# Swapping residues in an antibody against a Phd-family antitoxin

The target is a type II prevent-host-death (Phd) family antitoxin from a Chloroflexota bacterium: MEHVIPSGALRRQPGICLARAAQGETFVVLRHGRPIAILRPPRDEDVTERRSATLLWRNLRELLSEGQRKALLITWYGMGTAVLEPLPSNWEEGDEL

The starting binder is an antibody Fv: VH: EVKLVESGPELKKPGETVKISCKASGFTSTFILMNWVKQAPGKGLKWMGWINTDTGEPTYADDFKGRFAFSLETSASTAYLQINNLKNEDTATYFCARANYYVRFLDYWGQGTTLTVSS VL: DIVMTQAPATLSVTPGDRVSLSCRASQSVSYDLYWYQQKSHESPRLLLKYLNTPASGIPSRFSGSGSGSDFTLTINSVEPEDVGMYYCQNTYTSSHTFGGGTKLEIK

The predicted pose of the binder on its target:
């Protein structure tokens, strides 16, 4: 199930958002009303740099900035729990211009 | 420039079949859902469902499971709405409308196809 | 399915008026709420996305507010060209329901 979430809401409840992503939900993260990144469930084929889930609480701005440029596997207790990744390269949205 | 051009008006009798087309241009089909929306005369908008333009997999709203079929002709950049066993209540304008797979608002709309079903 | 209820059904105003159109959802739809305008004999067009973000080319007199299940479209100073129907829509569940619409007309 796909949802949008402002980055401020992600900051307030990162654990809930992470758990929902782990359970199959995909979030489009918004900043100032614009999509910037996707937080989604991990897939077996995901081969990407690992980041601790504690960064969601400790350093969310930097984590989101990095996730806009490359896919990051978010790990919780050593387990891949979600992926934070850039928007697809051919993202089309009617008011992107 | 994104464009969705629908086929012309249809006049049908109950029990017949109609196939409405929506020709797309100005965008790639990746991560796109082509939605169909019904508007009966003098009534509001009713979401019918979509077809995933990457996979060809349709999704129907509960009220539109059965007589309604969405399909694609990718070589012609065209989506189709087929309505079988037409009923008087199918009289409406049918819009195709585009959404991104992830953010599901309808950013571009066809001009609408008016269907009249009368005996 | 989430029921979207819009009020009032018809709103008659004078140009320059500030008006508010209500949209209520039967359950929370989070930020998956959109507004559309449909002028007579035209296709709908997107006005606001994500509750309150104007779509490209939408005049600044249109704004959105609300949260969860209770939302408002505000037109700060109505123009004659704003006559038409206004619909809210949620995409929170797999059923992407529209509200019944509000007709805006000039006295």
């Amino acid at each position: 199930m796909e949802h949008v979430i402002p980055s401020g809401a992600l900051r307030r409840q990162p654990g809930i958002c992470l758990a929902r992503a782990a359970q199959g939900e995909t979030f489009v993260v918004l900043r100032h009303g614009r999509p910037i990144a996707i937080l989604r469930p991990p897939r077996d084929e995901d081969v990407t740099e690992r980041r601790s889930a504690t960064l969601l609480w400790r350093n969310l701005r930097e984590l989101l900035s990095e996730g806009q440029r490359k896919a990051l596997l978010i790990t919780w207790y050593g387990m891949g729990t979600a992926v934070l990744e850039p928007l697809p390269s051919n993202w089309e949205e009617g008011d992107e211009l | 420039e994104v464009k969705l051009v629908e086929s012309g008006p249809e006049l049908k009798k109950p029990g017949e079949t109609v196939k409405i087309s929506c020709k797309a241009s100005g965008f790639t089909s990746t991560f796109i859902l082509m939605n169909w929306v019904k508007q009966a005369p003098g009534k509001g908008l009713k979401w019918m469902g979509w077809i995933n333009t990457d996979t060809g997999e349709p999704t129907y709203a509960d009220d539109f499971k059965g007589r309604f079929a969405f399909s694609l002709e990718t070589s012609a950049s065209t989506a189709y709405l087929q309505i079988n066993n037409l009923k008087n209540e199918d009289t409406a304008t049918y819009f195709c409308a585009r959404a991104n797979y992830y953010v599901r608002f309808l950013d571009y709309w066809g001009q609408g196809t008016t269907l009249t079903v009368s005996s | 399915d989430i029921v979207m209820t819009q009020a009032p059904a018809t709103l008659s105003v004078t140009p320059g008026d500030r008006v508010s159109l209500s949209c209520r959802a039967s359950q929370s739809v989070s930020y998956d709420l959109y507004w559309y305008q449909q002028k007579s004999h035209e296709s709908p067009r997107l006005l606001l996305k994500y509750l309150n973000t104007p779509a490209s080319g939408i005049p600044s007199r249109f704004s959105g507010s609300g949260s969860g299940s209770d939302f408002t479209l505000t037109i700060n100073s109505v123009e004659p060209e704003d006559v038409g129907m206004y619909y809210c829509q949620n995409t929170y569940t797999s059923s992407h329901t529209f509200g019944g619409g509000t007709k805006l007309e000039i006295k």

The site combines strand residues, including E2, H3, V4, V28 and I38, with nearby helix residues and a loop from P88 to L97 that contains W91 and an acidic tail. Binder residues are marked HC (heavy chain) or LC (light chain), and unmarked residues are the target's. Numbering is sequential along each chain, not by an antibody scheme.

The structures and binding effects here, however plausible, are computed predictions and not measurements. Each trial alters the template, meaning the best design so far.

## Trial 1: HC Y108G

Does HC Y108G give the target a stronger partner than the template?

Prediction: No, an equivalent one. The tyrosine, in CDR-H3, lies against G94 and hydrogen-bonds to its backbone, while glycine makes no lasting contact. Elsewhere, LC A55 meets D95 and HC T28 loses its backbone bond to E92. The ring seems dispensable, and the template stays.

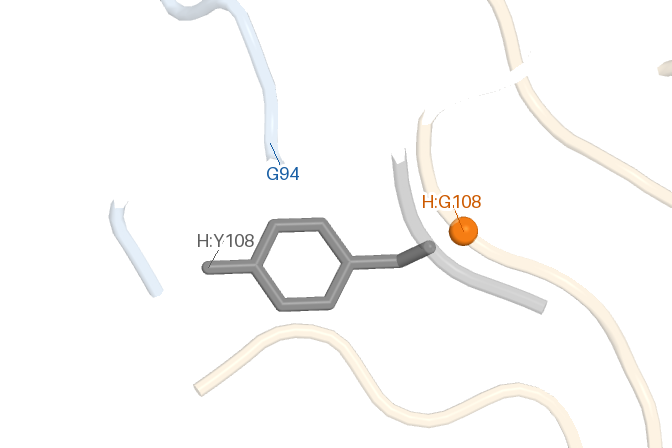
HC Y108G beside G94, with the old side chain gray, the new one orange and target residues blue. Throughout, dashed lines are the polar contacts of just the one model drawn; the text follows the consensus of the predictions, so the two can differ.

## Trial 2: HC R98G + HC N100A + LC D32Y

Is binding impaired by HC R98G + HC N100A + LC D32Y?

Prediction: Yes, severely. In the template, HC R98 forms a salt bridge with E92, HC N100 touches W91 and bonds to the E92 backbone, and LC D32 bonds to H3 and the V4 backbone. The variant finds no reliable binding mode and is dropped. Stripping polar anchors from both chains may be responsible, but no single swap can be blamed.

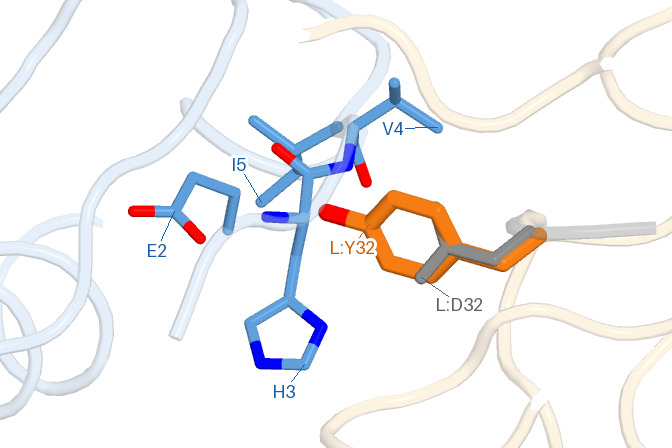
LC D32Y near E2, H3, V4 and I5, with the variant overlaid on the template's pose.

## Trial 3: HC R98L + LC Y34F + LC Y50I

Is the interaction likely to be reinforced by HC R98L + LC Y34F + LC Y50I?

Prediction: No, it is likely to be badly undermined. No convincing complex forms, so the template stands. Leucine cannot pair with the charge of E92. Isoleucine lacks both the LC Y50 ring, which covers V4, L30 and G33, and the hydroxyl that can bond to E93. LC Y34 only grazes V4, so the other swaps are likelier suspects.

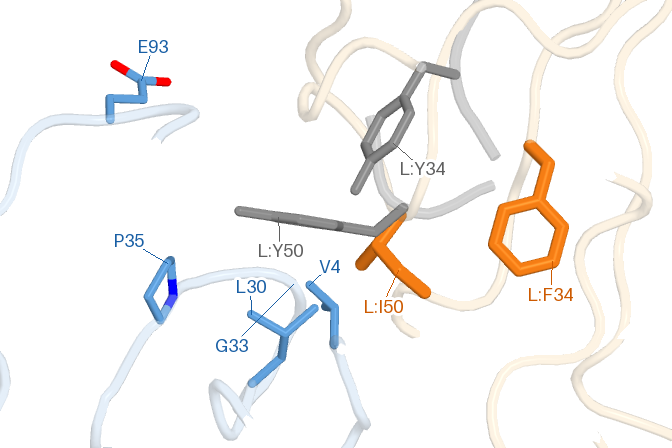
LC Y50I and LC Y34F with V4, L30, G33, P35 and E93.

## Trial 4: HC T30D + HC Y102M + LC D32A

Which direction does binding move with HC T30D + HC Y102M + LC D32A?

Prediction: Steeply downward. The swaps disturb the HC T30 hydrogen bond to N90, the fit of HC Y102 against V28, I38, P88 and W91, and the LC D32 bonds to H3 and V4. Without a dependable pose, their effects cannot be separated. The set is discarded.

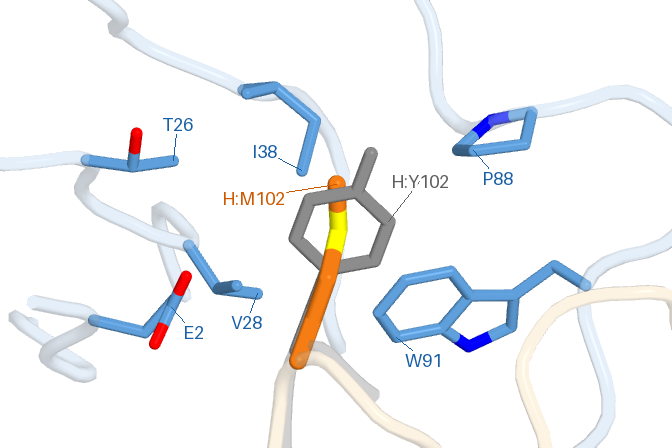
HC Y102M among E2, T26, V28, I38, P88 and W91.

## Trial 5: HC Y102P

Does HC Y102P improve binding to the target?

Prediction: No, it makes binding far worse. The tyrosine covers the hydrophobic patch of V28, I38, P88 and W91, whereas the proline variant has no trustworthy pose. Proline is probably too short to fill that space and may also distort CDR-H3. The template is unchanged.

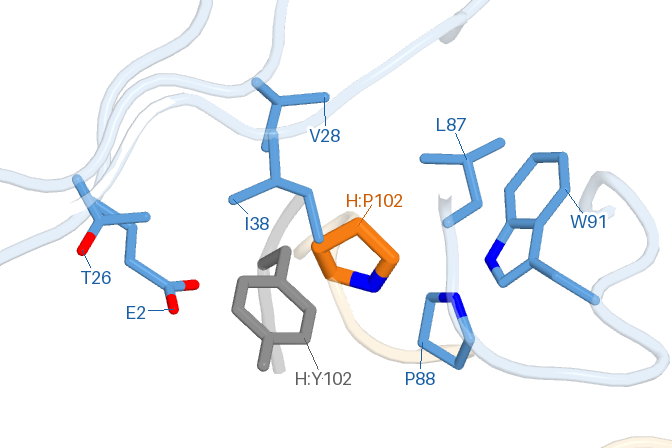
HC Y102P with E2, T26, V28, I38, L87, P88 and W91.

## Trial 6: HC N100W + HC Y101P + HC Y102E

Would HC N100W + HC Y101P + HC Y102E make a stronger partner than the template?

Prediction: No, a much weaker one. The variant is not convincingly docked and is rejected. Tryptophan may crowd the spot where HC N100 meets W91 and E92, proline cannot repeat the HC Y101 hydrogen bond to E2, and glutamate brings charge to the hydrophobic patch. Any of these could contribute.

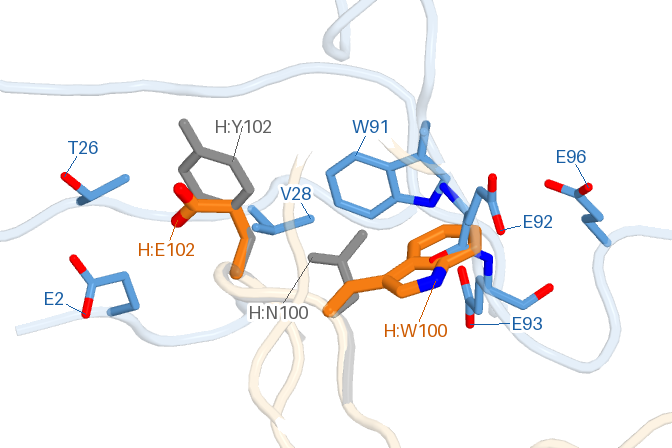
HC Y102E and HC N100W near E2, T26, V28, W91, E92, E93 and E96, with the variant overlaid on the template's pose.

## Trial 7: HC F31Y + HC Y102M + HC D107N

Is binding impaired by HC F31Y + HC Y102M + HC D107N?

Prediction: Not at all; it is enhanced, and this becomes the template. HC Y31 keeps P88 but loses N90. HC M102 gives up P88 yet still nestles against V28, I38 and W91, so that patch does not require a ring. HC N107 retains the contacts with G94 and adds a hydrogen bond to D95.

Nearby, HC V103 reaches E93 and HC F105 reaches G94 and D95, although LC D32 loses its bond to H3. Removing a negative charge beside the acidic tail plausibly helps, but the credit belongs to the set.

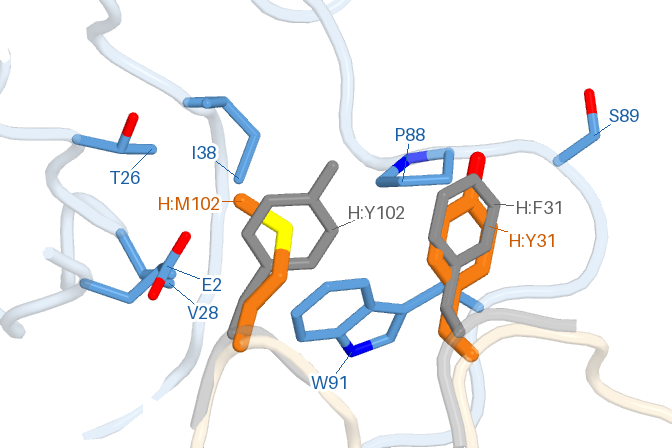
HC Y102M and HC F31Y with E2, T26, V28, I38, P88, S89 and W91.

## Trial 8: LC D32S

Is the interaction likely to be reinforced by LC D32S?

Prediction: No, it is likely left as is. The aspartate, in CDR-L1, rests against H3 and bonds to the V4 backbone, while serine merely brushes V4. HC Y101 gains contact with E2, but HC V103 loses E93 and LC Y50 loses P35. The aspartate's contacts appear expendable here, though the template keeps it.

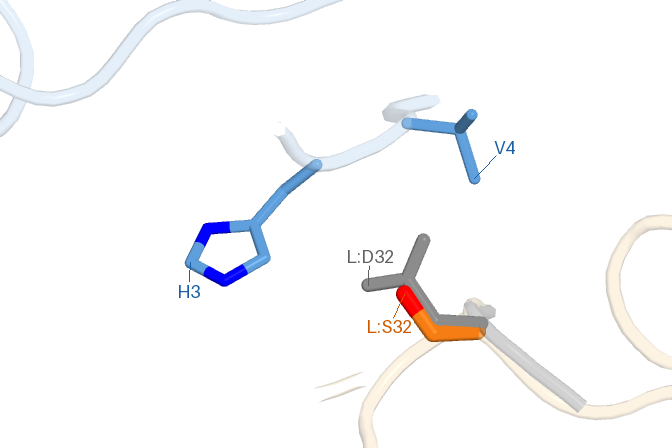
LC D32S beside H3 and V4.

## Trial 9: HC V103T

Which direction does binding move with HC V103T?

Prediction: Downward. Threonine still touches V28 and W91 but loses E93, and the HC N107 bond to D95 disappears. New hydrogen bonds from HC Y108 and LC D32 do not compensate. The two side chains are similar in shape, so the likely cost is putting a hydroxyl against a nonpolar surface. Valine stays.

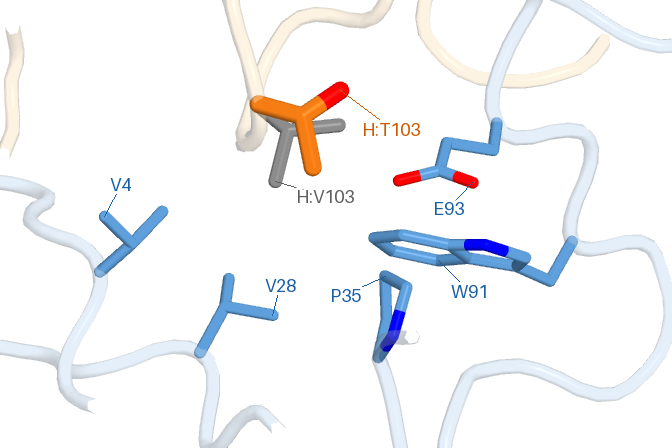
HC V103T with V4, V28, P35, W91 and E93.

## Trial 10: HC Y31N + HC N107D + LC H96Y

Does HC Y31N + HC N107D + LC H96Y improve binding?

Prediction: No, it makes binding worse. HC N31 only skims P88, where the ring sat firmly. HC D107 loses the bonds to G94 and D95, and HC F105 withdraws from both. LC position 96 has no persistent contact either way. Charge repulsion from the tail and the missing ring are both plausible causes, and the set is dropped.

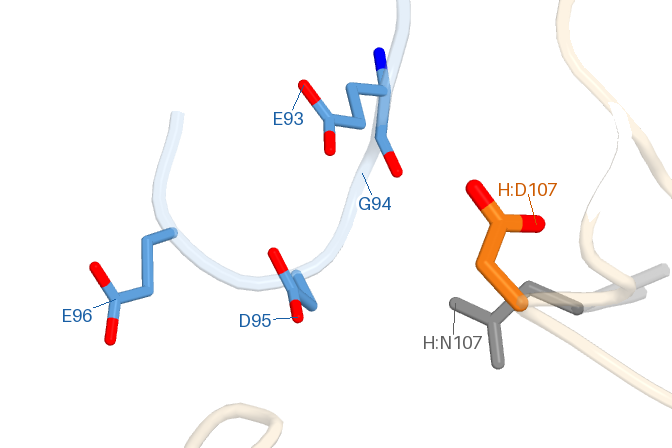
HC N107D near E93, G94, D95 and E96.

## Trial 11: HC R104L

Does HC R104L give the target a stronger partner than the template?

Prediction: No, a far weaker one. The arginine, in CDR-H3, forms a salt bridge with E2, and with leucine no credible complex emerges. Since this swap is made alone, it suggests that the charge pair is a major anchor. Arginine is retained.

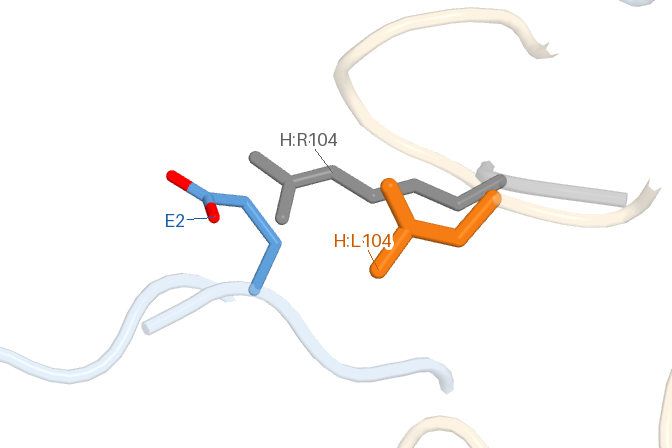
HC R104L beside E2.

## Trial 12: HC N107G

Is binding impaired by HC N107G?

Prediction: Not at all; it is enhanced, and glycine enters the template. The asparagine's bonds to G94 and D95 vanish, leaving only a glancing touch on G94, and LC S56 also loses hydrogen bonds to D95. However, HC Y108 now lies against D95 and bonds to the E96 backbone. A small, uncharged residue may let the tail settle more comfortably, outweighing the lost bonds.

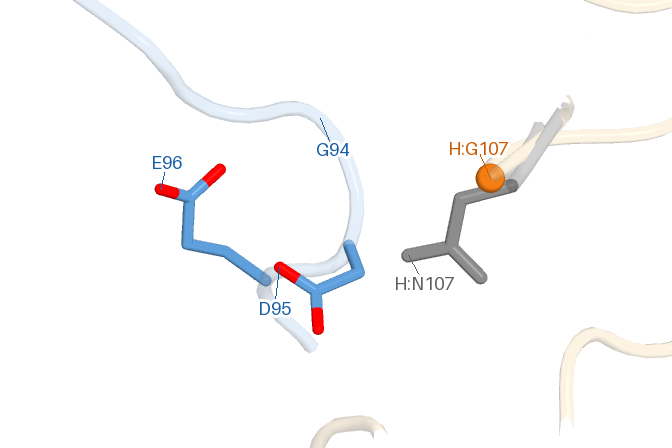
HC N107G with G94, D95 and E96.

## Trial 13: LC S30E

Is the interaction likely to be reinforced by LC S30E?

Prediction: Yes, likely reinforced, and the swap is carried forward. The serine, in CDR-L1, hardly reaches V4. The longer glutamate forms a salt bridge with the helix residue R20, while LC Y92 loses its hydrogen bond to that arginine. Negative charge probably suits this edge of the site because it faces a basic residue.

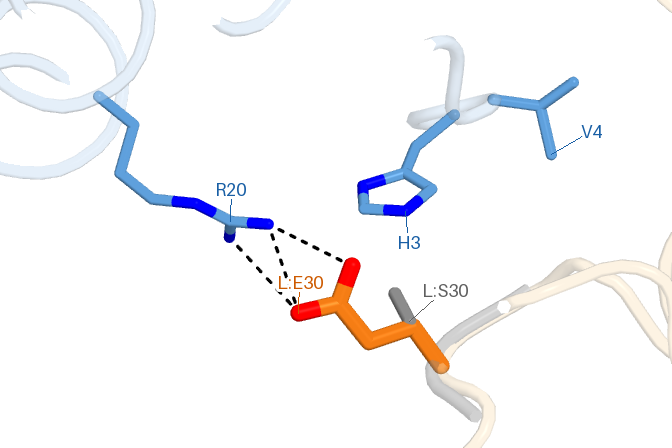
LC S30E with H3, V4 and R20.

## Trial 14: HC S29T + LC Y50K + LC Y92F

Which direction does binding move with HC S29T + LC Y50K + LC Y92F?

Prediction: Sharply downward. No reliable pose remains, and the template stands. In it, HC S29 bonds to the N90 backbone and touches E92, LC Y92 holds H3, and LC Y50 spans V4, L30, G33, P35 and E93. Lysine could pair with E93 but would poorly replace that broad ring. It is the least conservative swap and so the leading suspect, though it is not tested alone.

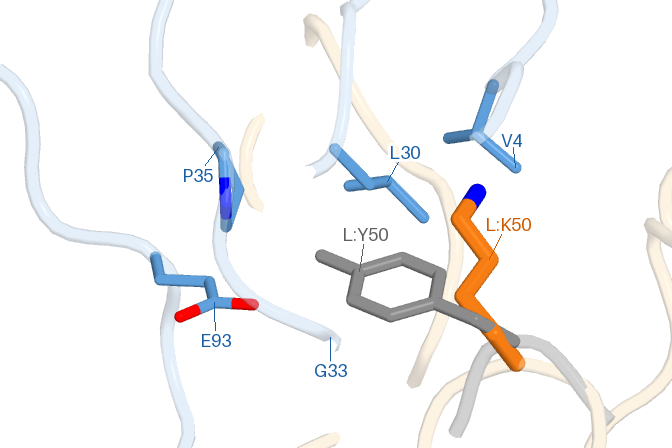
LC Y50K near V4, L30, G33, P35 and E93, with the variant overlaid on the template's pose.

## Trial 15: LC S56A

Does LC S56A improve binding to the target?

Prediction: No, it is roughly neutral. This CDR-L2 residue bonds to D95 through its own backbone, which alanine can do too. A new contact with L97 comes with the loss of HC Y108 against E96 and LC Y50 against E93. The template keeps serine.

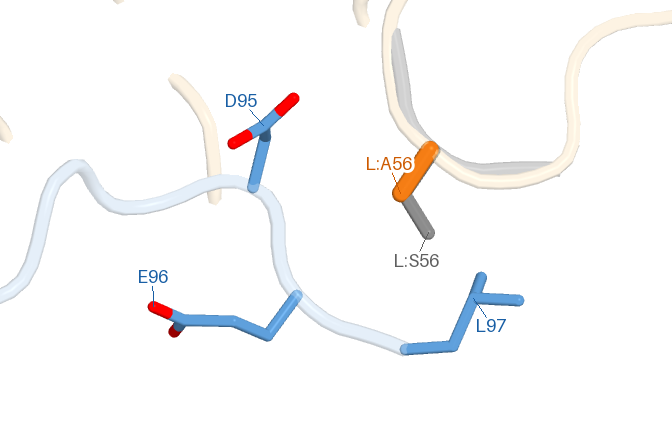
LC S56A beside D95, E96 and L97.

## Trial 16: HC T30D

Would HC T30D make a stronger partner than the template?

Prediction: No, an equivalent one, so threonine stays. In this template it has no stable target contact, and aspartate only grazes N90. With HC T30D and HC Y102M each tolerated in later templates, suspicion for trial 4 falls on LC D32A or on the combination. Serine's tolerance at LC position 32 leaves that uncertain.

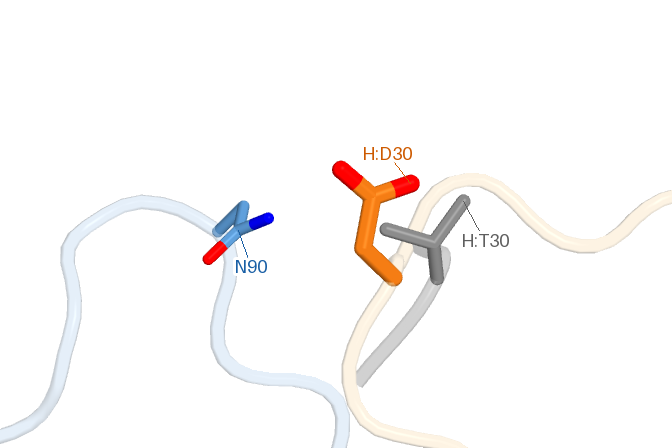
HC T30D beside N90.

## Trial 17: HC Y108R

Is binding impaired by HC Y108R?

Prediction: Not at all; it is enhanced, and arginine is adopted. It keeps the bond to the E96 backbone but gives up the ring's packing along G94, D95 and E96. LC S56 regains hydrogen bonds to D95, while HC S29 loses N90 and E92. Trial 1 already suggests that the ring matters little. General attraction to the acidic tail may explain the gain, although the arginine forms no salt bridge.

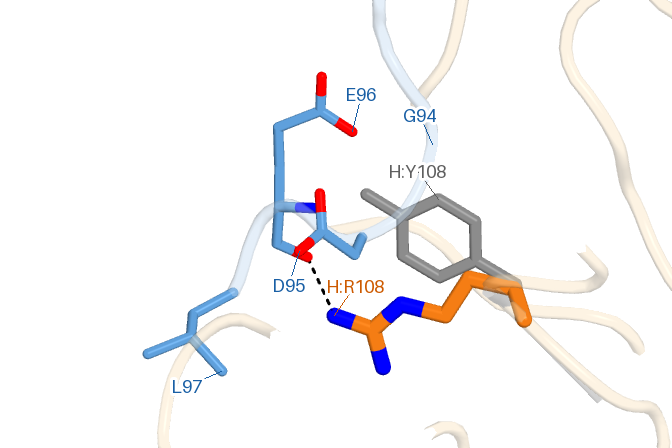
HC Y108R with G94, D95, E96 and L97.

## The resulting design

The best design carries HC F31Y + HC Y102M + HC D107G + HC Y108R + LC S30E. It has a confidently modelled interface and is predicted to bind far better than the start.

Its sequence is: VH: EVKLVESGPELKKPGETVKISCKASGFTSTYILMNWVKQAPGKGLKWMGWINTDTGEPTYADDFKGRFAFSLETSASTAYLQINNLKNEDTATYFCARANYMVRFLGRWGQGTTLTVSS VL: DIVMTQAPATLSVTPGDRVSLSCRASQSVEYDLYWYQQKSHESPRLLLKYLNTPASGIPSRFSGSGSGSDFTLTINSVEPEDVGMYYCQNTYTSSHTFGGGTKLEIK

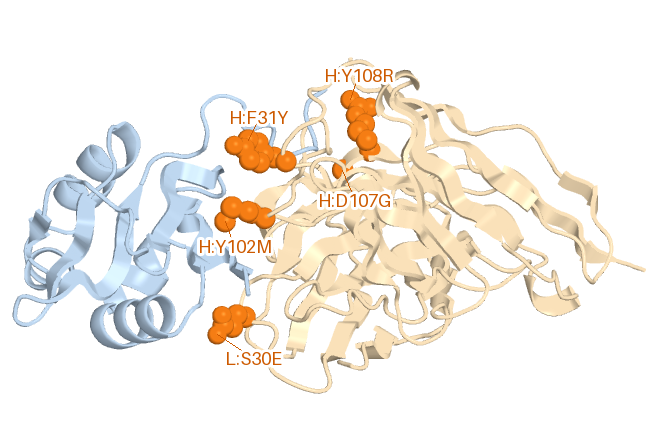
The final complex, with the target pale blue, the binder pale orange and side chains that differ from the start as orange spheres.

## What this target wants

The predictions favor nonpolar side chains against V28, I38 and W91: methionine or tyrosine at HC 102 and valine at HC 103. They also favor matched charges, with HC R104 facing E2 and LC E30 facing R20. Along the acidic tail, they prefer glycine at HC 107 and arginine at HC 108.

HC R98 and HC N100 at E92, the LC Y50 ring over V4 and L30, and an aromatic HC 31 at P88 look worth keeping, though they are only changed in combinations. HC 30, LC 32 and LC 56 tolerate the single swaps tried.

The predictions argue against proline at HC 102, a hydroxyl at HC 103 and leucine at HC 104. Less certainly, they also disfavor negative charge on the hydrophobic patch or at HC 107, beside the tail.